# Designing a nanobody against an NlpC/P60 domain-containing protein

Our target was an NlpC/P60 domain-containing protein from Actinomycetes: MSAAPAIDGSLASAVVAEAFKYIGTPYVSGGASPSGFDCSGFLQYVFAQVGVSLPRTSSAQAAAGYRVSASEARAGDLIYQPGHIGIYLGDGQHIAARSPGTPLKAGPVYMTSPQYIRVLG

The starting nanobody, numbered sequentially rather than by an antibody scheme, was: EVQLVESGGGLVQPGGSLRLSCAASGFTGGIIIMGWFRQAPGQEREFVALIIIKSGFTDYEDSAKGRFTISRDNAKNTVYLQMNSLKPEDTGVYFCAALGAGPSGRGLELYWGQGTQVTVSS

Co-folded model of the target and the binder:
């Protein structure tokens, strides 16, 4: 829990701050480091910096916590649809490594039927 | 409307210093994080420095450590990037970024400034 600083008393805030650092990182299939990420590799790396171990694949990550409703979802939750996973920022925004040719970025959720997964308690 | 206005860029010789400012306005809720990114020609935009507004926690990309300092003036909703010992590889457009709540009522959003040019040439 305390591997990375919980700077404003929230582990979710620490995850969001860590993710913020990697905006602009190239998408690399199979990538799980700051030299390049795929969608689930990005989450695995970021959560590891705050002491939370996530599995490597997006489907396994979606199974690693418990589902919350869209109205209960908050910054730091995972946002998942088959084929893509990201870190939810609240109010319809997420940060993710999306696809080849698209640097890692924050922006509106474009998923049609996303699931929200709480892994931070 | 949310605005992030950068200033302080310019041309400087290697070893010189610049101080960038980013003034934020138009947020209706709190700003969570402010930071600086840079983009060199032909490169992706890269993280430089961040500050978590509530706690004052700062972090830096590796090459900036010991040379750059991010700080915040709480009264002015302004962050600064003091850049010392500048090198030609620091050349690029520096963008301010902020994660916070704007007037749209859509919650937290990421906002960008227009950028300020920093050129370090020998």
């Amino acid at each position: 829990m305390s591997a990375a600083p919980a700077i404003d008393g929230s582990l979710a805030s620490a995850v969001v701050a860590e993710a913020f650092k990697y905006i602009g990182t190239p998408y690399v299939s199979g990538g799980a480091s700051p030299s390049g990420f795929d969608c689930s590799g990005f989450l695995q790396y970021v959560f590891a910096q705050v002491g939370v171990s996530l599995p490597r694949t997006s489907s396994a990550q979606a199974a690693a916590g418990y589902r919350v409703s869209a109205s209960e979802a908050r910054a730091g939750d995972l946002i998942y649809q088959p084929g893509h996973i990201g870190i939810y920022l609240g109010d319809g925004q997420h940060i993710a490594a999306r696809s080849p040719g698209t640097p890692l970025k924050a922006g509106p959720v474009y998923m049609t039927s996303p699931q929200y997964i709480r892994v931070l308690g | 409307e949310v605005q992030l206005v950068e200033s302080g860029g310019g041309l400087v010789q290697p070893g010189g210093s610049l101080r960038l400012s980013c003034a934020a306005s138009g947020f209706t809720g709190g700003i969570i994080i402010m930071g600086w990114f840079r983009q060199a020609p032909g490169q992706e935009r890269e993280f430089v420095a961040l500050i978590i507004i509530k706690s004052g926690f700062t972090d830096y990309e590796d090459s900036a450590k010991g040379r750059f300092t991010i700080s915040r003036d709480n009264a002015k909703n302004t962050v600064y990037l003091q850049m010392n010992s500048l090198k030609p590889e620091d050349t690029g457009v520096y963008f301010c970024a902020a994660l916070g709540a704007g007037p749209s009522g859509r919650g937290l959003e990421l906002y960008w400034g227009q950028g300020t040019q920093v050129t370090v040439s020998s």

Structures and outcomes alike were computed, so a prediction, not an assay, decided each verdict.

## Trial 1

We begin with L50→R + A97→S. In the binder, L50 of CDR2 rested against target F20 and K21, while A97 of CDR3 grazed F20. Relative to the start, the pair seemed to strongly disfavor predicted complex formation. No reliable pose emerged, perhaps because polar groups suited the aromatic F20 poorly. The start remained the running best.

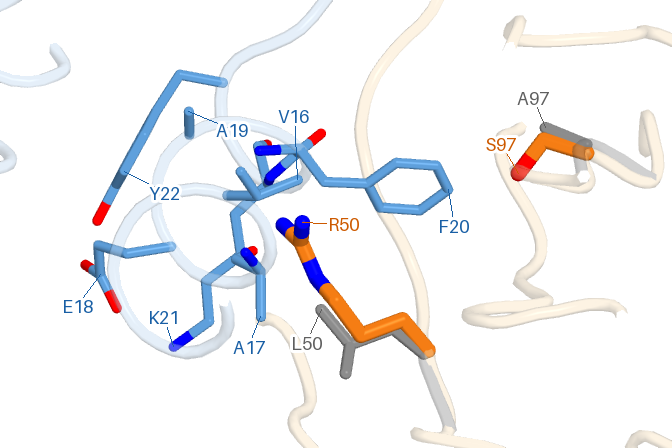
L50→R + A97→S overlaid on the earlier pose near target F20 and K21, with old side chains gray, new ones orange and target residues blue. In every panel, a dashed line is a polar contact in that particular model; only those that persist from model to model count as bonds in the text.

## Trial 2

Next came F57→S + R106→S. F57 in CDR2 had no steady partner, and R106 in CDR3 brushed target D91 and Q93. When this pair was modeled, the complex was greatly stabilized, giving a new running best. The binder shifted: its S104 hydrogen-bonded to target D91, its L108 paired backbones with target L89, and its L99 met target V16. Neither new serine made much contact, so the benefit was probably indirect.

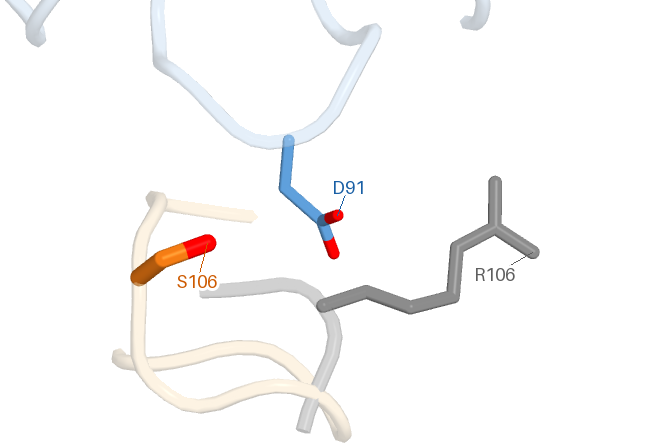
R106→S beside target D91, with the old binder overlaid on the new pose.

## Trial 3

Consider E109→Q + L110→V in CDR3. E109 lay against target Q93, and L110 against target F20, I23 and A106. Predicted affinity fell below that of the running best. In a shifted pose, glutamine only skimmed Q93 and valine lost A106, suggesting that leucine's reach mattered. Neither was kept.

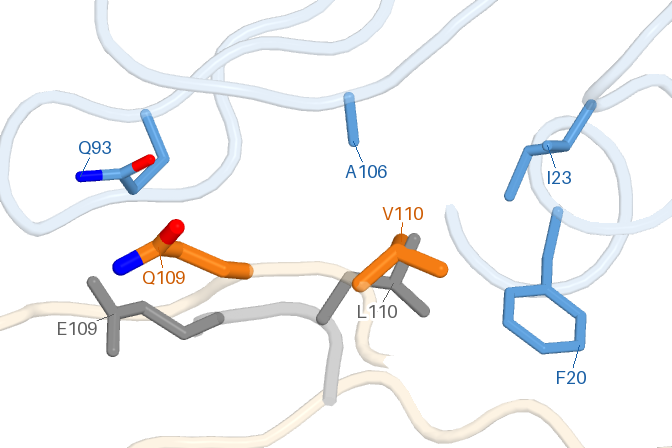
E109→Q + L110→V with target F20, I23, Q93 and A106.

## Trial 4

S104→R + S106→G replaced two CDR3 serines, the first hydrogen-bonded to target D91 and the second just reaching it. Relative to the running best, the pair seemed to disfavor predicted complex formation and was dropped. Yet R104 formed a salt bridge with target D91, and binder L99 traded target V16 for F20. These contacts offered no clear explanation.

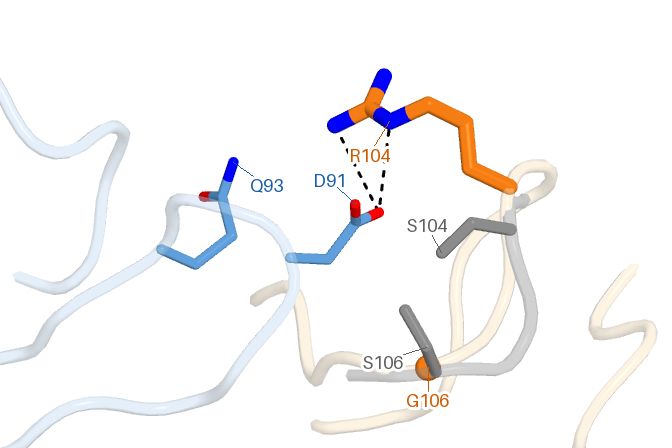
S104→R + S106→G near target D91 and Q93.

## Trial 5

Then came D59→E + S106→Y. D59 in CDR2 formed a salt bridge with target K21, close to the like-charged E18, and S106 grazed target D91. In the model, the complex was about as stable as before, so the running best stood. Glutamate preserved both the attraction and the repulsion, while tyrosine's packing against target S2 and D91 brought no evident net gain.

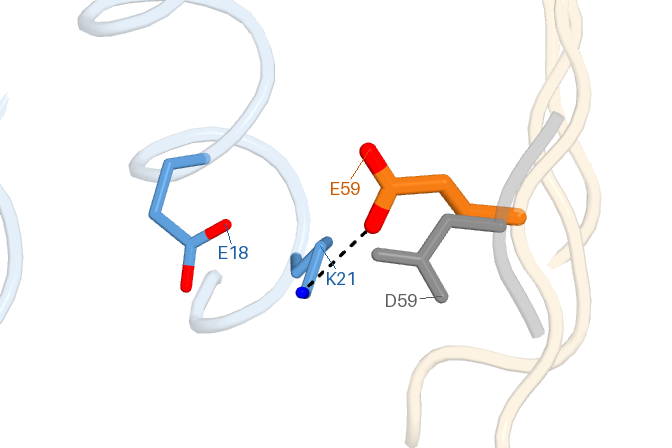
D59→E with target E18 and K21.

## Trial 6

Take L50→W + L108→Y. L50 touched target F20 and K21, while L108 in CDR3 touched target A75 and bonded to the backbone of L89. Predicted affinity dropped far below the running best, and the pair was discarded. The binder could not be placed confidently; either large ring may have crowded a space that fitted leucine.

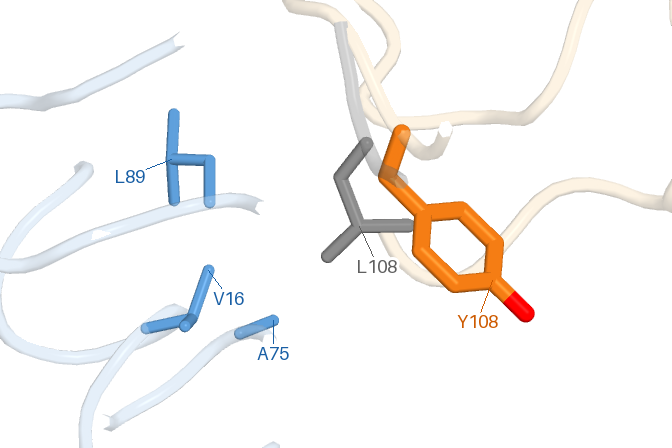
L108→Y overlaid on the earlier pose near target V16, A75 and L89.

## Trial 7

I32→W + S106→R changed a CDR1 residue with no lasting contact and the serine that brushed target D91. Relative to the running best, the pair seemed to favor predicted complex formation, and both were carried forward.

W32 spread across target I7, S13, V16 and A17, and R106 hydrogen-bonded to the backbone of target S71. Binder I31, M34 and I53 also engaged the target's N-terminus. This wider footprint plausibly outweighed some packing lost elsewhere. Notice that arginine had returned at 106, so it was apparently no liability in this setting.

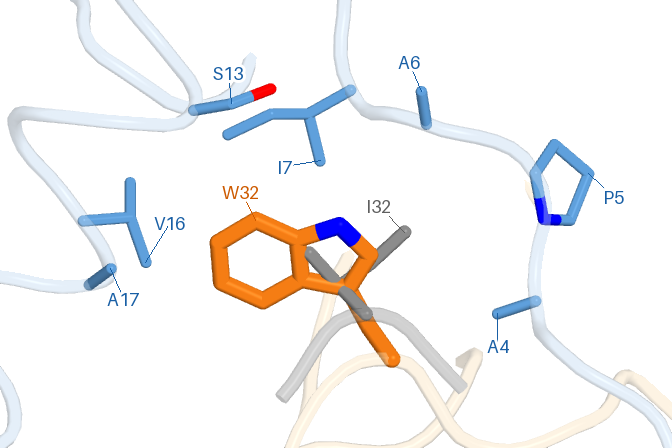
I32→W with target I7, S13, V16 and A17.

## Trial 8

Back in CDR3 came P103→R + G107→K. P103 lightly touched target D91, and G107 skimmed target L89, G90 and D91. When the pair was modeled, the complex was greatly destabilized, and the running best held. R103 found no steady partner, while K107 leaned on target D91. Losing proline and glycine may have disturbed the loop's shape.

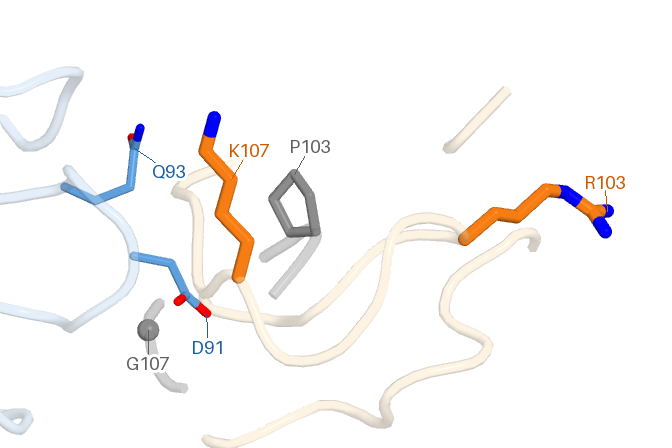
P103→R + G107→K near target D91 and Q93, with the old binder overlaid on the new pose.

## Trial 9

Consider G29→M + S104→K. G29 in CDR1 grazed target A4 and P5, and S104 hydrogen-bonded to target D91. Predicted affinity was neither clearly raised nor lowered, so the running best stayed. Both new side chains made only glancing contact. Binder R106 gained a backbone hydrogen bond to target D91, possibly offsetting the one lost.

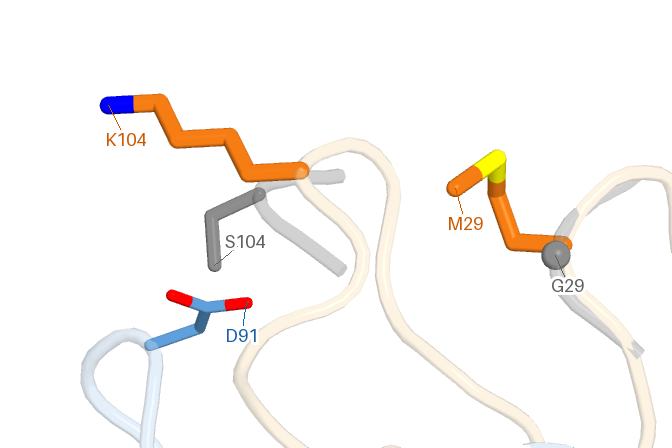
G29→M + S104→K, shown with target D91.

## Trial 10

S104→Q + L108→H altered that same serine and a leucine that touched target I7 and paired backbones with L89. Against the running best, the pair seemed to disfavor predicted complex formation and was set aside. Glutamine made no steady contact, and histidine met target A4 instead. Losing both hydrogen bonds probably loosened CDR3.

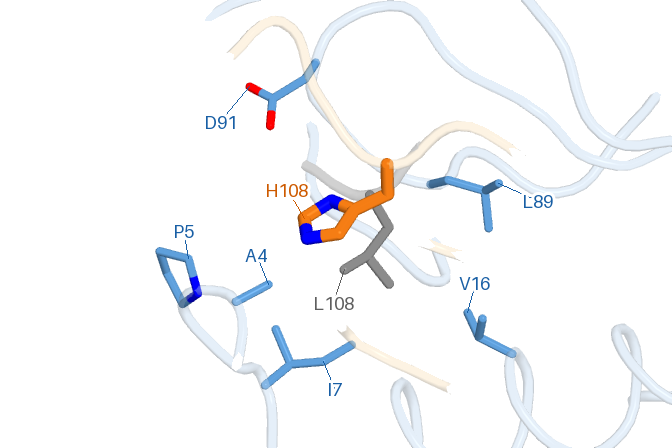
L108→H among target A4, I7, L89 and D91.

## Trial 11

D59→Y + L99→Y replaced the salt-bridge partner of target K21 and a CDR3 leucine lying against target F20. Once modeled, the complex was far less stable than the running best, and neither replacement survived. No trustworthy pose remained. The lost charge pairing or crowding near F20 could have been responsible.

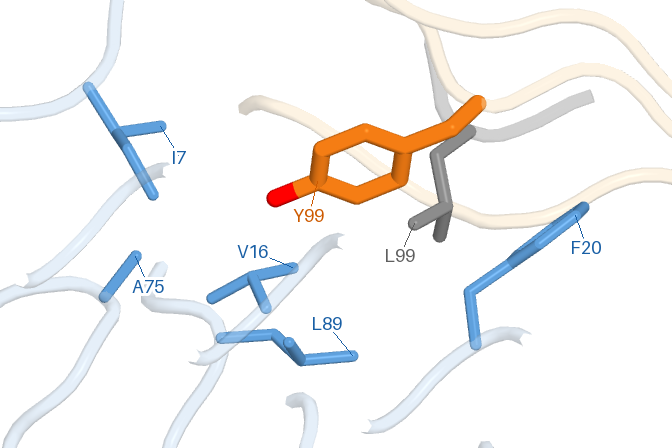
L99→Y overlaid on the earlier pose near target I7, V16 and F20.

## Trial 12

Now take I53→V + G107→E. I53 in CDR2 contacted target M1 and A3, while G107 skirted target L89 through D91. Predicted affinity was sharply lowered, leaving the running best in place. Valine lost contact, and binder I31 lost its backbone bonds to target S2 and A4. Glutamate pressed against target G90 and D91, where like charges may have added a penalty.

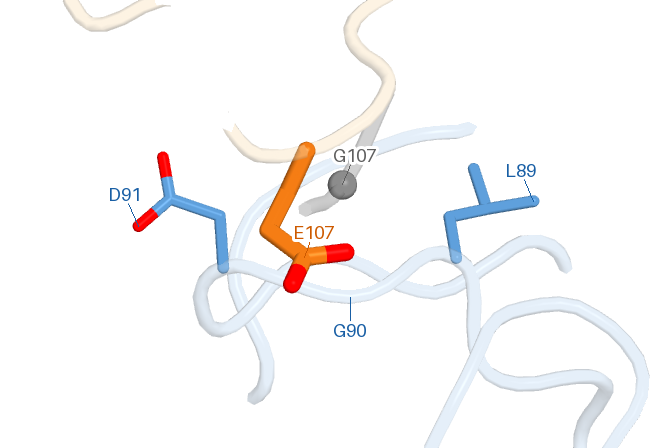
G107→E beside target L89, G90 and D91.

## Trial 13

L50→T + G107→R revisited the leucine on target F20 and K21 and the glycine beside the target's D91 loop. Relative to the running best, the pair seemed to strongly disfavor predicted complex formation and was rejected. Without a dependable pose, we can only suppose that threonine offered too little nonpolar surface, or arginine too much bulk.

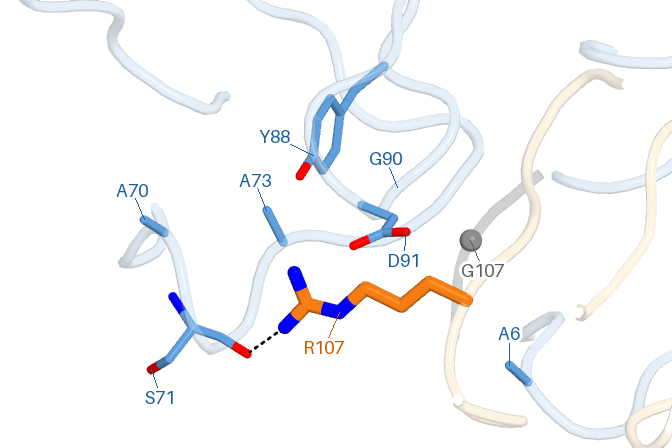
G107→R with target S71, Y88, G90 and D91.

## Trial 14

G102→T + E109→K both lay in CDR3, where G102 brushed target D91 and E109 rested on target Q93. When they were modeled, the complex was stabilized, and this became the running best.

T102 packed against target D91 and hydrogen-bonded to it, while K109 retained target Q93. Binder R106 gained a salt bridge to D91, and binder L110 regained target F20. An added hydroxyl and a more positive loop plausibly suited the aspartate, though neither replacement was tested alone.

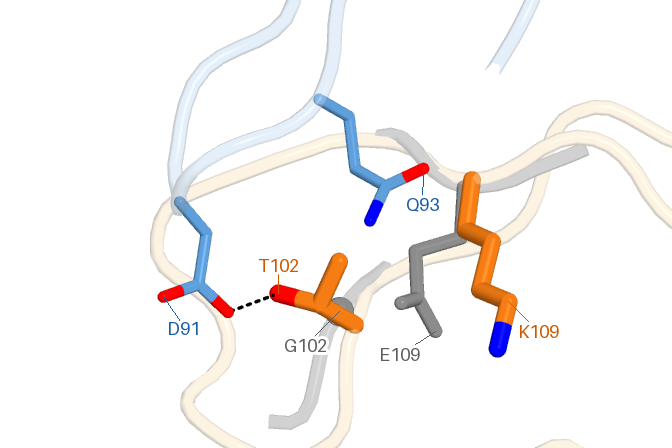
G102→T + E109→K with target D91 and Q93.

## Trial 15

Consider G30→V + G107→Y. G30 in CDR1 skimmed target S2 through A4, and G107 skimmed target L89 through D91. Predicted affinity fell far below the running best, so both glycines stayed. Valine had no steady partner, and tyrosine lay against target G90 and D91. The pose moved, and binder T102 and S104 lost their bonds to D91, perhaps displaced by the ring.

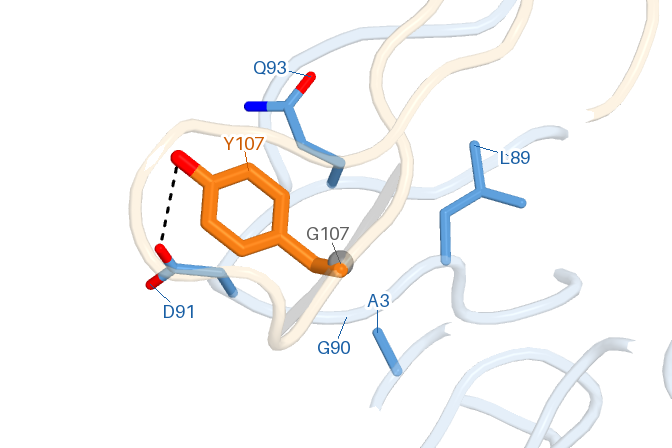
G107→Y near target L89, G90, D91 and Q93.

## Trial 16

G30→S + W32→K changed that CDR1 glycine and the tryptophan covering target I7, S13, V16 and A17. The pair seemed to leave predicted complex formation essentially unaffected, and the running best was retained. The pose shifted, and neither new residue held a contact. That left the tie unexplained, but it cautioned against crediting tryptophan alone for trial 7.

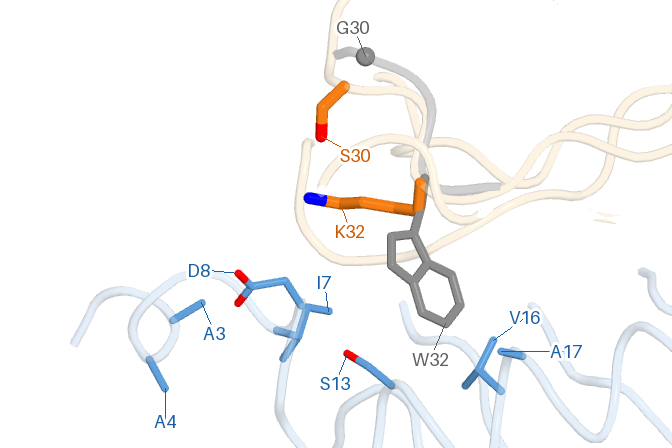
G30→S + W32→K with target A4, I7, S13, V16 and A17.

## Trial 17

G30→L + G35→W replaced two CDR1 glycines, which grazed the target's N-terminus and its F20, respectively. When the pair was modeled, the complex was greatly destabilized, and the running best stood. In a shifted pose, W35 met target F20 while binder I33 and L50 lost it. The large ring may have pushed aside better-fitting neighbors.

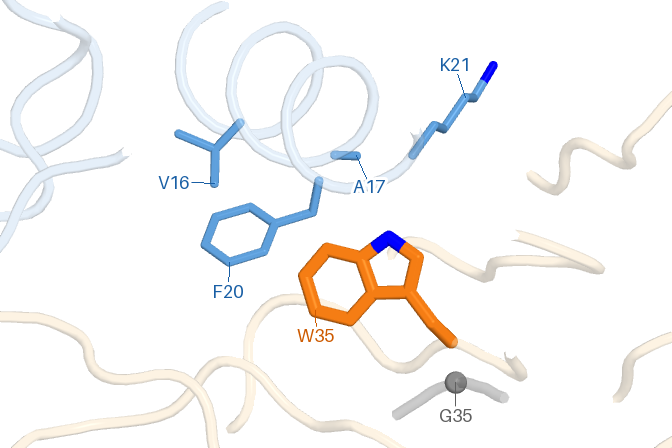
G35→W near target V16, A17, F20 and K21.

## What this target wants from a binder

The best design came from trial 14 and carried I32→W + F57→S + G102→T + E109→K. It was predicted to bind far better than the start, with a confidently modeled interface.

Its sequence was: EVQLVESGGGLVQPGGSLRLSCAASGFTGGIWIMGWFRQAPGQEREFVALIIIKSGSTDYEDSAKGRFTISRDNAKNTVYLQMNSLKPEDTGVYFCAALGATPSGRGLKLYWGQGTQVTVSS

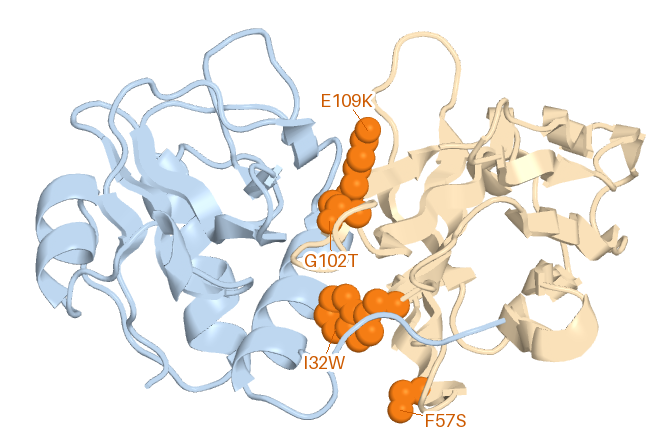
The final complex, with the target pale blue, the binder pale orange and side chains differing from the start as orange spheres.

The predictions favored a close-fitting nonpolar surface around target F20 and I23, supplied by binder I33, F37, L50, A97, L99, L110 and W112, with an acidic residue at binder position 59 facing target K21. Around target D91, they favored hydroxyls and positive charge, from binder T102, S104 and R106, with binder K109 against target Q93. Backbone bonds joined binder L108 to target L89 and binder I31 to the target's N-terminus. Binder W32 packed broadly but appeared replaceable.

Because replacements came in pairs, the warnings are inferences. Every variant that replaced binder L50 or G107 fared far worse, as did those placing large aromatic rings at 35, 99 or 108. The predictions therefore favored keeping leucine at 50 and glycine at 107, avoiding extra bulk around target F20, and preserving the hydrogen bonds of CDR3.